# Mutating a nanobody against a ComF family protein

The target is a ComF family protein from Collinsella.

Target sequence: MWRAVVEAVFETVSPTRCAGCERPGTLICQNCLNKLALIDPKTCCIHCGAPYGALLCTECDGQLGSLSRVLATAAFDDPLPRIIRAYKDAGERRLAKTCAALLLDTASNAEMAARERYGGILSAADALTFVPATAQAFRRRGFDHMEAIARALSELSGRPVIDALVKHGRTDQRRLGRSERLALHSKRYEVVADLCGAHLLLVDDVITTGATMASTAGALCAAGASRVDGLALARVW

Starting nanobody: QVQLQESGGGLVQAGGSLRLSCAASGNTFGTLTMGWYRQAPGKEREFVAAIRLLLRTSYADSVKGRFTISRDNAKNTVYLQMNSLKPEDTAVYYCASSLGEYWGQGTQVTVSS

The predicted pose of the binder on its target:
Amino acid sequence: MWRAVVEAVFETVSPTRCAGCERPGTLICQNCLNKLALIDPKTCCIHCGAPYGALLCTECDGQLGSLSRVLATAAFDDPLPRIIRAYKDAGERRLAKTCAALLLDTASNAEMAARERYGGILSAADALTFVPATAQAFRRRGFDHMEAIARALSELSGRPVIDALVKHGRTDQRRLGRSERLALHSKRYEVVADLCGAHLLLVDDVITTGATMASTAGALCAAGASRVDGLALARVW
Amino acid sequence: QVQLQESGGGLVQAGGSLRLSCAASGNTFGTLTMGWYRQAPGKEREFVAAIRLLLRTSYADSVKGRFTISRDNAKNTVYLQMNSLKPEDTAVYYCASSLGEYWGQGTQVTVSS
């Protein structure tokens, strides 16, 4: 297990360049990992993943909908935006495993270092699910970039993945009036799987306001999930 | 299943040092993050330090600068070097794995004043 995690980041077979700094040798070098602005699971906002305490949580006082807990690897500061962009632009399958290894490391640490806050976030999850790519992004890339990360995380963690959601396109929203756009917004995600009271871990690459995760979690809970936690690589702050 | 075996506890005078070891065997998934908790009599178990495979280690504020956690991945063993020990460090020290499902039996550390 841990060898597969290490290989997903530090692969020695024909690596191109570090996704963070472009030096040859690994998919992500140790120097770039050391530069990540890690979020401390003991002190972050449990509801929105923000890296600073209760003062920052006033912006999520009304909760992010049905999300129970939210955790992110790091603040959205270099080199993390470069790593995420390299994955999305390059279409590199190895970077999907690399991103999944970072998510696994993040969840594993939080369950240890902040057990009372994040215990069970991965280990007690019945399944992983993901925020689907837009239809435009899928057509351009030929695959869903979050699906690839979620399936790689499933391979590394042993948690099954559920492809539970379809995202409706934004093109139709441009033609609609205000009241129609508000109604369509509430139906932005459609659940296409039976959830049977599952505890889900919802993965995404970047949390900005948390609105996407909250909307997704709301749809999952409405379809029968008993709990939805969020896990992402980056939290914008 | 993961099995954890602590060693290295004992009695030491204030200002002294001890090195704890924790050998892990079994399923390596549960050992991606390993660390130490401690529990003094009448107190809740508290986090001490954690070491990760990929990202930077973490420490409780009360031990930063005095304790150092390290890992030998080939032996699947984690070490806690405890320096400048204080009577307040007296506790049973438990090795733990990331999933919280696996604990060692604990090793007593006693720091005399």

All structures and effects on binding described here are computed, not measured in experiments.

## 1. S98T

Judge the S98T variant: does predicted binding to the target drop?

No, it holds steady. In the binder's CDR3, Ser98 rests against target Ser108, whereas Thr98 only grazes target Met112. The extra methyl group seems to add little. The starting design remains the reference, the best design so far, on which each variant is built.

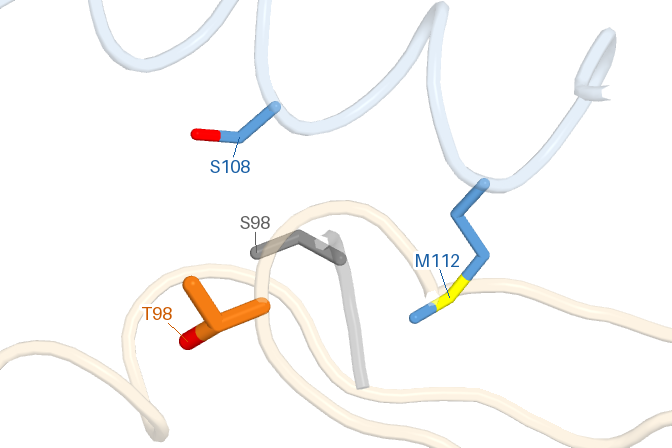
S98T near target Ser108 and Met112, with the old side chain gray, the new one orange and target residues blue. These views use one predicted model apiece and draw its polar contacts as dashes; a bond that most other predictions lack is treated as absent in the text.

## 2. L53M

Is the L53M variant a gain, a loss or neutral for predicted binding?

A loss. In CDR2, Leu53 lies against target Trp2. Met53 instead meets target Ala101 and forms a backbone hydrogen bond to target Asp105, while neighbouring binder Leu54 gives up those same interactions. The longer side chain may be displacing its neighbour. The reference keeps Leu53.

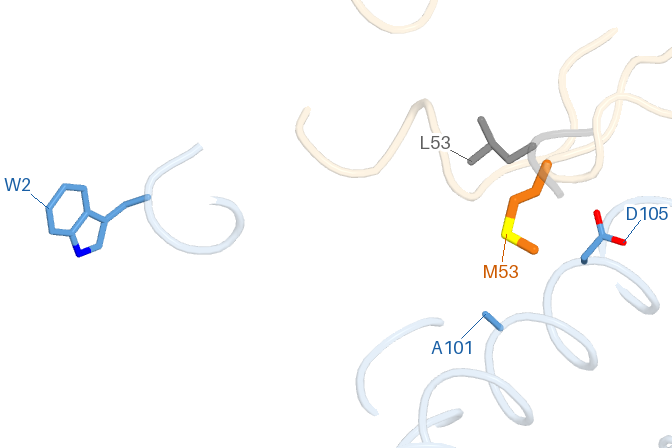
L53M with target Trp2, Ala101 and Asp105.

## 3. L55S

Is L55S expected to make the binder stick better to the target?

No, predicted binding is far worse. Leu55 in CDR2 nestles among target Leu33, Leu38 and Asp105. Serine is small and polar, so it probably cannot replace that nonpolar contact with the leucines. The variant cannot be placed reliably on the target, leaving its contacts unknown, and it is discarded.

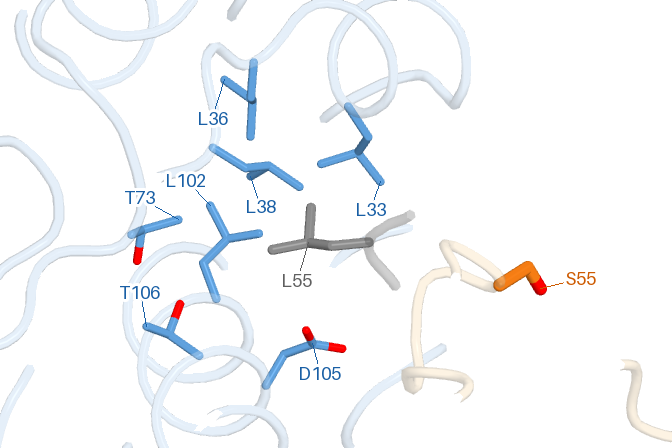
L55S laid onto the earlier design's pose, among target Leu33, Leu38, Leu102 and Asp105.

## 4. R56F

What's the verdict on R56F?

Unfavourable, with weaker predicted binding. Arg56 in CDR2 donates hydrogen bonds to the target backbone at Asn34 and Leu36 and leans on target Leu38. Phe56 touches target Asn34, but its ring has no donor groups, which likely explains the loss. New contacts from binder Leu99 to target Leu122 and Ser157 do not compensate, and Arg56 stays.

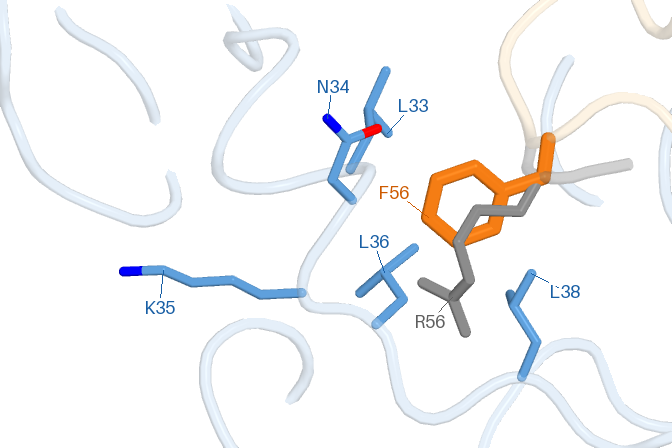
R56F beside target Asn34, Leu36 and Leu38.

## 5. L53V, T57P and S58N

Judge the variant combining L53V, T57P and S58N: does predicted binding drop?

No, it climbs. All three mutations lie in CDR2. Val53 keeps the contact with target Trp2, adds target Val5 and makes a backbone hydrogen bond to target Asp105. Ser58 only brushes target Asn109 and Ala113, whereas the longer Asn58 hydrogen-bonds to target Lys42. Neither Thr57 nor Pro57 engages the target consistently, though proline may stiffen the loop. No single mutation can be credited, and all three enter the new reference.

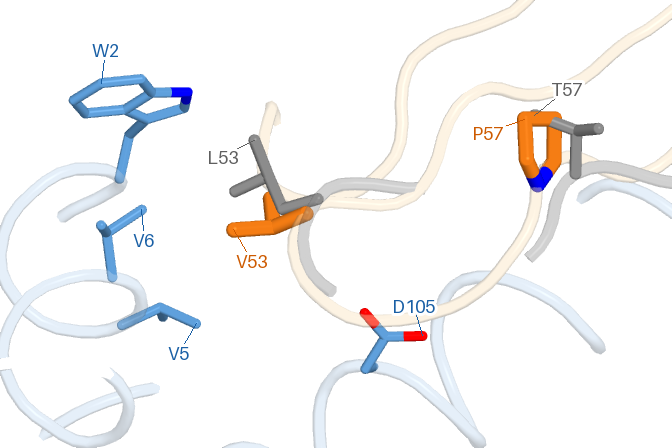
L53V and T57P with target Trp2, Val5, Val6 and Asp105.

## 6. T33V

Label the T33V variant as gain, loss or neutral for modelled binding.

Neutral. Valine resembles threonine in shape, and either one at this CDR1 position touches target Ser108 and Met112, suggesting that the hydroxyl is dispensable in this design. Binder Leu54 loses its contact and backbone hydrogen bond with target Asp105 at no evident cost. The reference keeps Thr33.

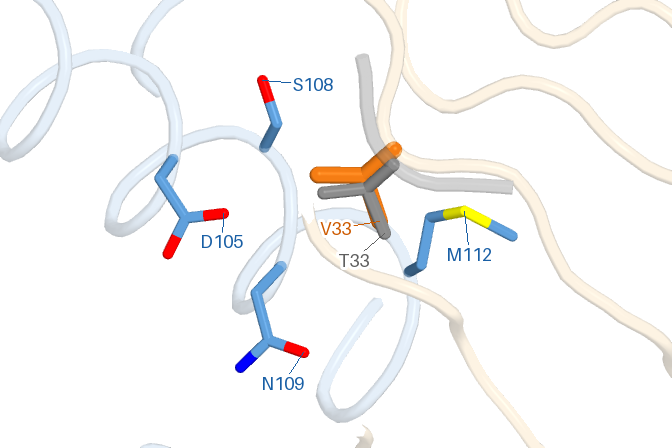
T33V facing target Asp105, Ser108, Asn109 and Met112.

## 7. T33I, G35N and L54M

Would T33I, G35N and L54M together make the binder stick better?

No, they make predicted binding worse. In CDR1, Ile33 keeps target Ser108 and trades target Met112 for Asp105 and Asn109, while Asn35 meets the methionine that Gly35 scarcely reaches.

In CDR2, Leu54 occupies a hydrophobic patch formed by target Val5, Val9, Phe10, Ala101 and Leu102. Met54 leaves the valines and phenylalanine, gaining target Leu33 and a backbone hydrogen bond to target Gln30. Binder Asn58 also loses its bond to target Lys42. Poorer filling of the patch is a plausible cause, but the mutations are not separated. None is kept.

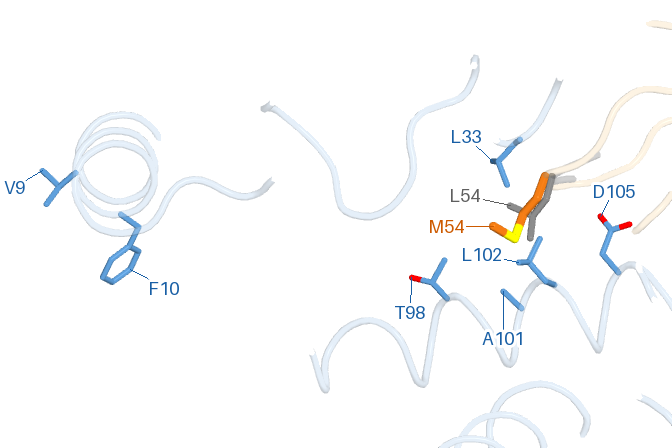
L54M among target Val9, Phe10, Leu33, Ala101 and Leu102.

## 8. F29P

What's the verdict on F29P?

Neutral, with predicted binding essentially unchanged. Phe29 in CDR1 touches target Met1, while Pro29 has no lasting partner, and binder Val53 slips off target Val5. The aromatic contact at the end of the target chain appears to be worth little. The reference stands.

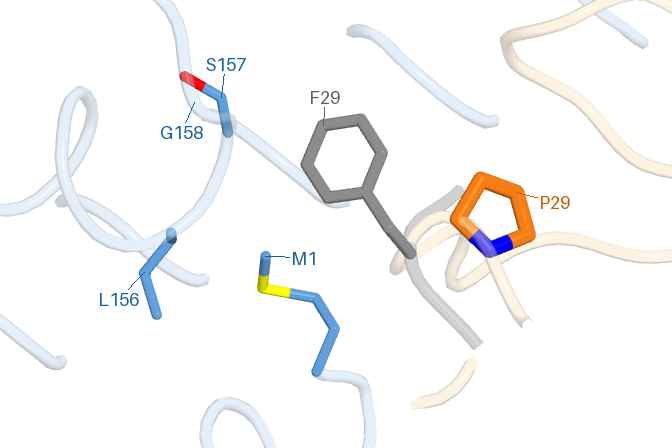
F29P near target Met1, Leu156, Ser157 and Gly158.

## 9. A96I

Judge the A96I variant: does computed binding fall?

No, it stays about level. At this CDR3 position, both alanine and isoleucine contact target Met112. The larger side chain finds no additional partner, which may be why more hydrophobic bulk brings no benefit. Ala96 is retained.

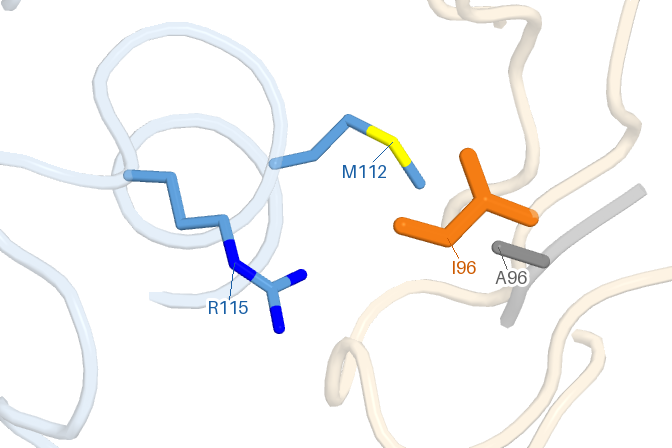
A96I beside target Met112 and Arg115.

## 10. T28V, M34L and L55N

Is the variant with T28V, M34L and L55N a gain, a loss or neutral?

A large loss in predicted binding. The CDR1 positions are marginal: Val28 loses Thr28's faint contact with target Met1 and Trp2, and Leu34, like Met34, only skims target Met112. In CDR2, however, Leu55 sits against target Leu33, Leu38, Leu102 and Asp105, and polar Asn55 holds none of them. Binder Leu54 moves toward the vacated Leu33 and Leu38, abandoning target Val5, Val9 and Ala101. Given the L55S result, L55N is the likeliest cause, though it is not isolated here. The reference is unchanged.

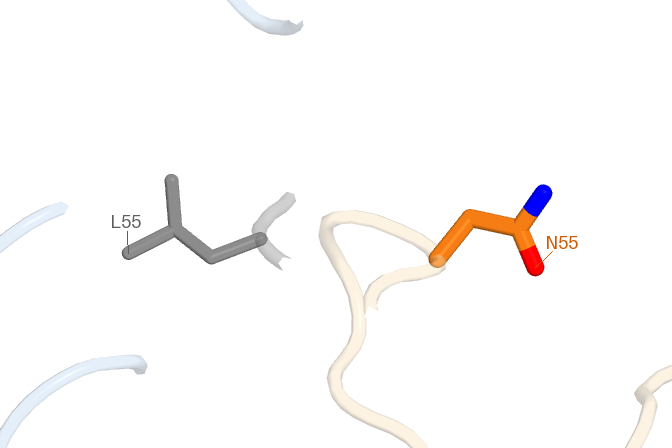
L55N with the old binder laid onto the new pose, where no target residue is near enough to be drawn.

## 11. F29L

Does F29L make the binder hold the target more tightly?

No, predicted binding stays roughly where it was. Leu29 gives up the contact between CDR1 and target Met1 without finding another. As with proline, removing the ring costs little, suggesting that this position is peripheral. Phe29 remains.

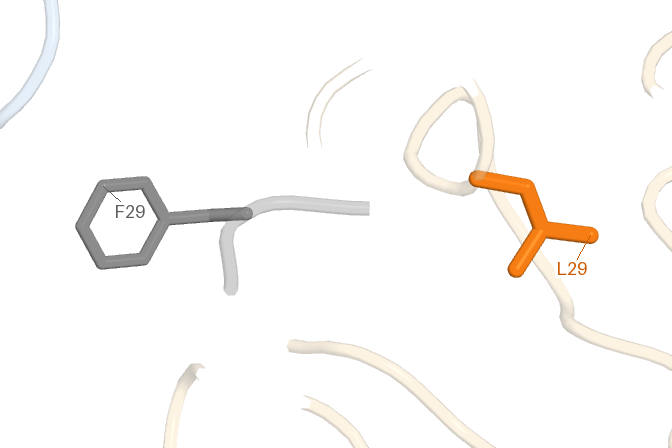
F29L with the old binder laid onto the new pose and no target residue within drawing range.

## 12. L99P

What's the verdict on L99P?

Favourable: predicted binding improves. Leu99 in CDR3 contacts target Leu122 and Ser123, whereas Pro99 settles on target Leu104. Next door, binder Ser98 gains hydrogen bonds to target Glu111 and the backbone of target Ser108. Proline restricts the backbone and may hold the loop in a shape that suits this helix. Binder Val53 and Leu54 lose target Val5, and Leu54 also loses target Val9, yet the variant becomes the reference.

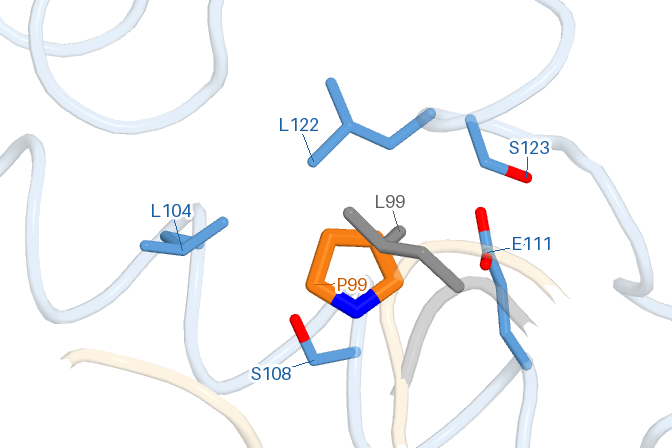
L99P with target Leu104, Ser108, Glu111, Leu122 and Ser123.

## 13. R52F

Judge the R52F variant: is binding expected to drop?

No, it is predicted to climb. Arg52 in CDR2 lies against target Asp105 and Asn109 and forms a salt bridge with the aspartate. Phe52 covers the same residues without a charge. Binder Leu32 gains target Leu104 and Leu156, and binder Thr33 hydrogen-bonds to target Ser108, although some contacts with target Met112 and Leu33 disappear.

A salt bridge must repay the cost of stripping water from its charges, so a flat, neutral ring may suit this helix face better. R52F joins the reference.

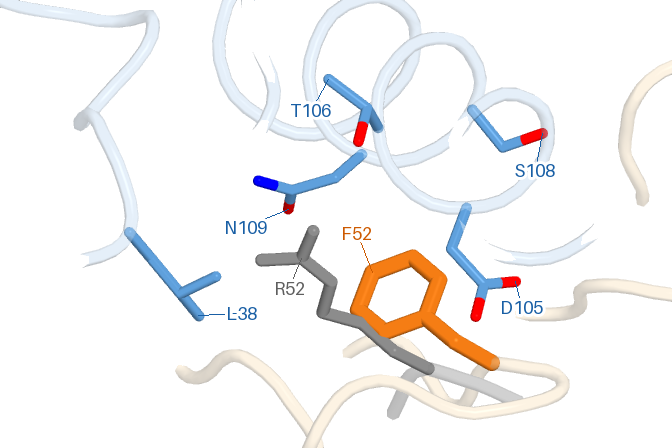
R52F over target Asp105, Ser108 and Asn109.

## 14. R56V, S98T and P99K

Label the variant with R56V, S98T and P99K as gain, loss or neutral for predicted binding.

Loss. In CDR2, short Val56 lacks arginine's hydrogen bond to the backbone of target Asn34 and its contact with target Leu38. In CDR3, Thr98 exchanges a hydrogen bond to target Ser108 for contact with target Met112. Pro99 rests on target Leu104 and Ser157, but Lys99 merely brushes the serine. Any of these could contribute, including S98T, which was neutral before Pro99 arrived. None is carried forward.

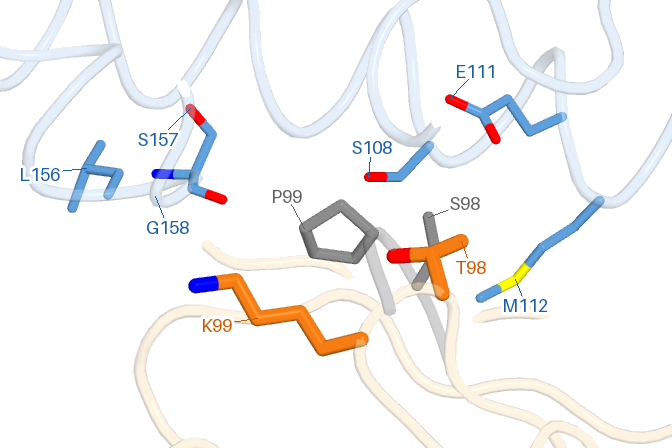
P99K and S98T near target Ser108, Met112 and Ser157, with the old binder laid onto the new pose.

## 15. F52M, L55G and S98G

Do F52M, L55G and S98G help the binder stick to the target?

No, modelled binding is much worse. In CDR2, Met52 preserves the contacts with target Asp105 and Asn109, but Gly55 loses leucine's hold on target Leu38, Thr73, Leu102 and Asp105. In CDR3, Gly98 loses the hydrogen bond to target Ser108. The binder shifts, its Thr33 now bonding to target Asp105 instead of Ser108. Removing Leu55 probably dominates, in line with the other mutations there, although this variant cannot prove it. The reference stands.

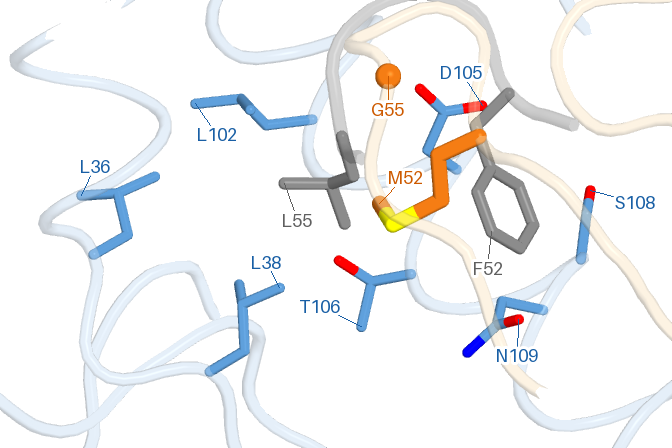
F52M and L55G with target Leu38, Leu102, Asp105 and Asn109.

## 16. T33H, F52Y and P99I

What's the verdict on T33H, F52Y and P99I together?

Unfavourable, with weaker binding predicted. His33 in CDR1 hydrogen-bonds to target Asp105 in place of threonine's bond to target Ser108, and Tyr52 in CDR2 adds a hydrogen bond to target Asn109. Meanwhile, Ile99 in CDR3 leaves target Leu104 and hardly reaches target Ser157. Binder Leu32 loses target Leu104 and Leu156, though His33 now touches the former. The new polar bonds may not repay the lost nonpolar contact, but no one mutation can be blamed. All three are dropped.

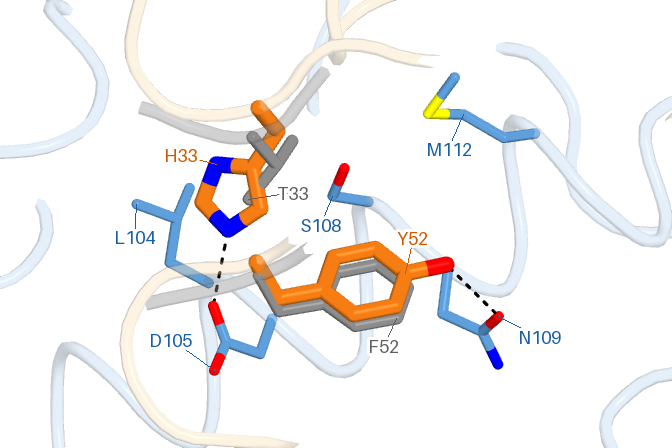
T33H and F52Y with target Leu104, Asp105, Ser108 and Asn109.

## What the target wants from a binder

The best design is variant 13, which carries R52F, L53V, T57P, S58N and L99P. It is predicted to bind far better than the starting nanobody, and its interface is modelled with confidence.

Final sequence: QVQLQESGGGLVQAGGSLRLSCAASGNTFGTLTMGWYRQAPGKEREFVAAIFVLLRPNYADSVKGRFTISRDNAKNTVYLQMNSLKPEDTAVYYCASSPGEYWGQGTQVTVSS

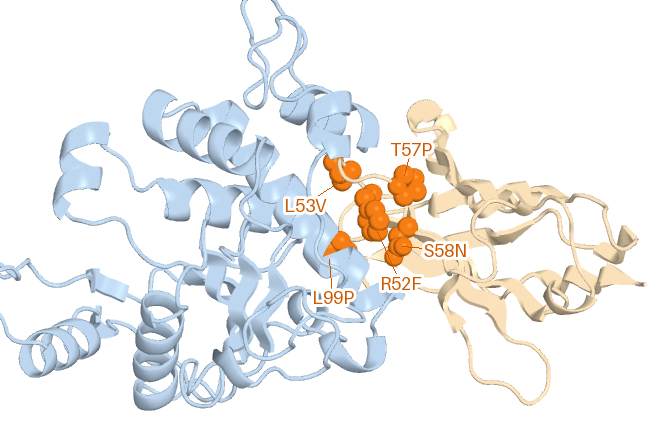
The final complex, with the target pale blue, the binder pale orange and side chains that differ from the start as orange spheres.

The predictions favour a hydrophobic CDR2. Binder Leu55 appears most important, sitting against target Leu38 and Leu102, while binder Leu54 covers target Val9, Phe10 and Ala101. The backbone of binder residues 53 to 55 hydrogen-bonds to target Asp105, and phenylalanine beats arginine at binder position 52. Binder position 56 favours a long hydrogen-bond donor that reaches the target backbone. The binder's Val53, Pro57 and Asn58 are supported only as a group.

In CDR3, the predictions favour Pro99 against target Leu104, with binder Ser98 bonding to target Ser108. Binder positions 29 and 96 tolerate the mutations tried without benefiting. The predictions argue against methionine at binder position 53, nonpolar replacements for Arg56 and, above all, glycine or a small polar residue in place of Leu55.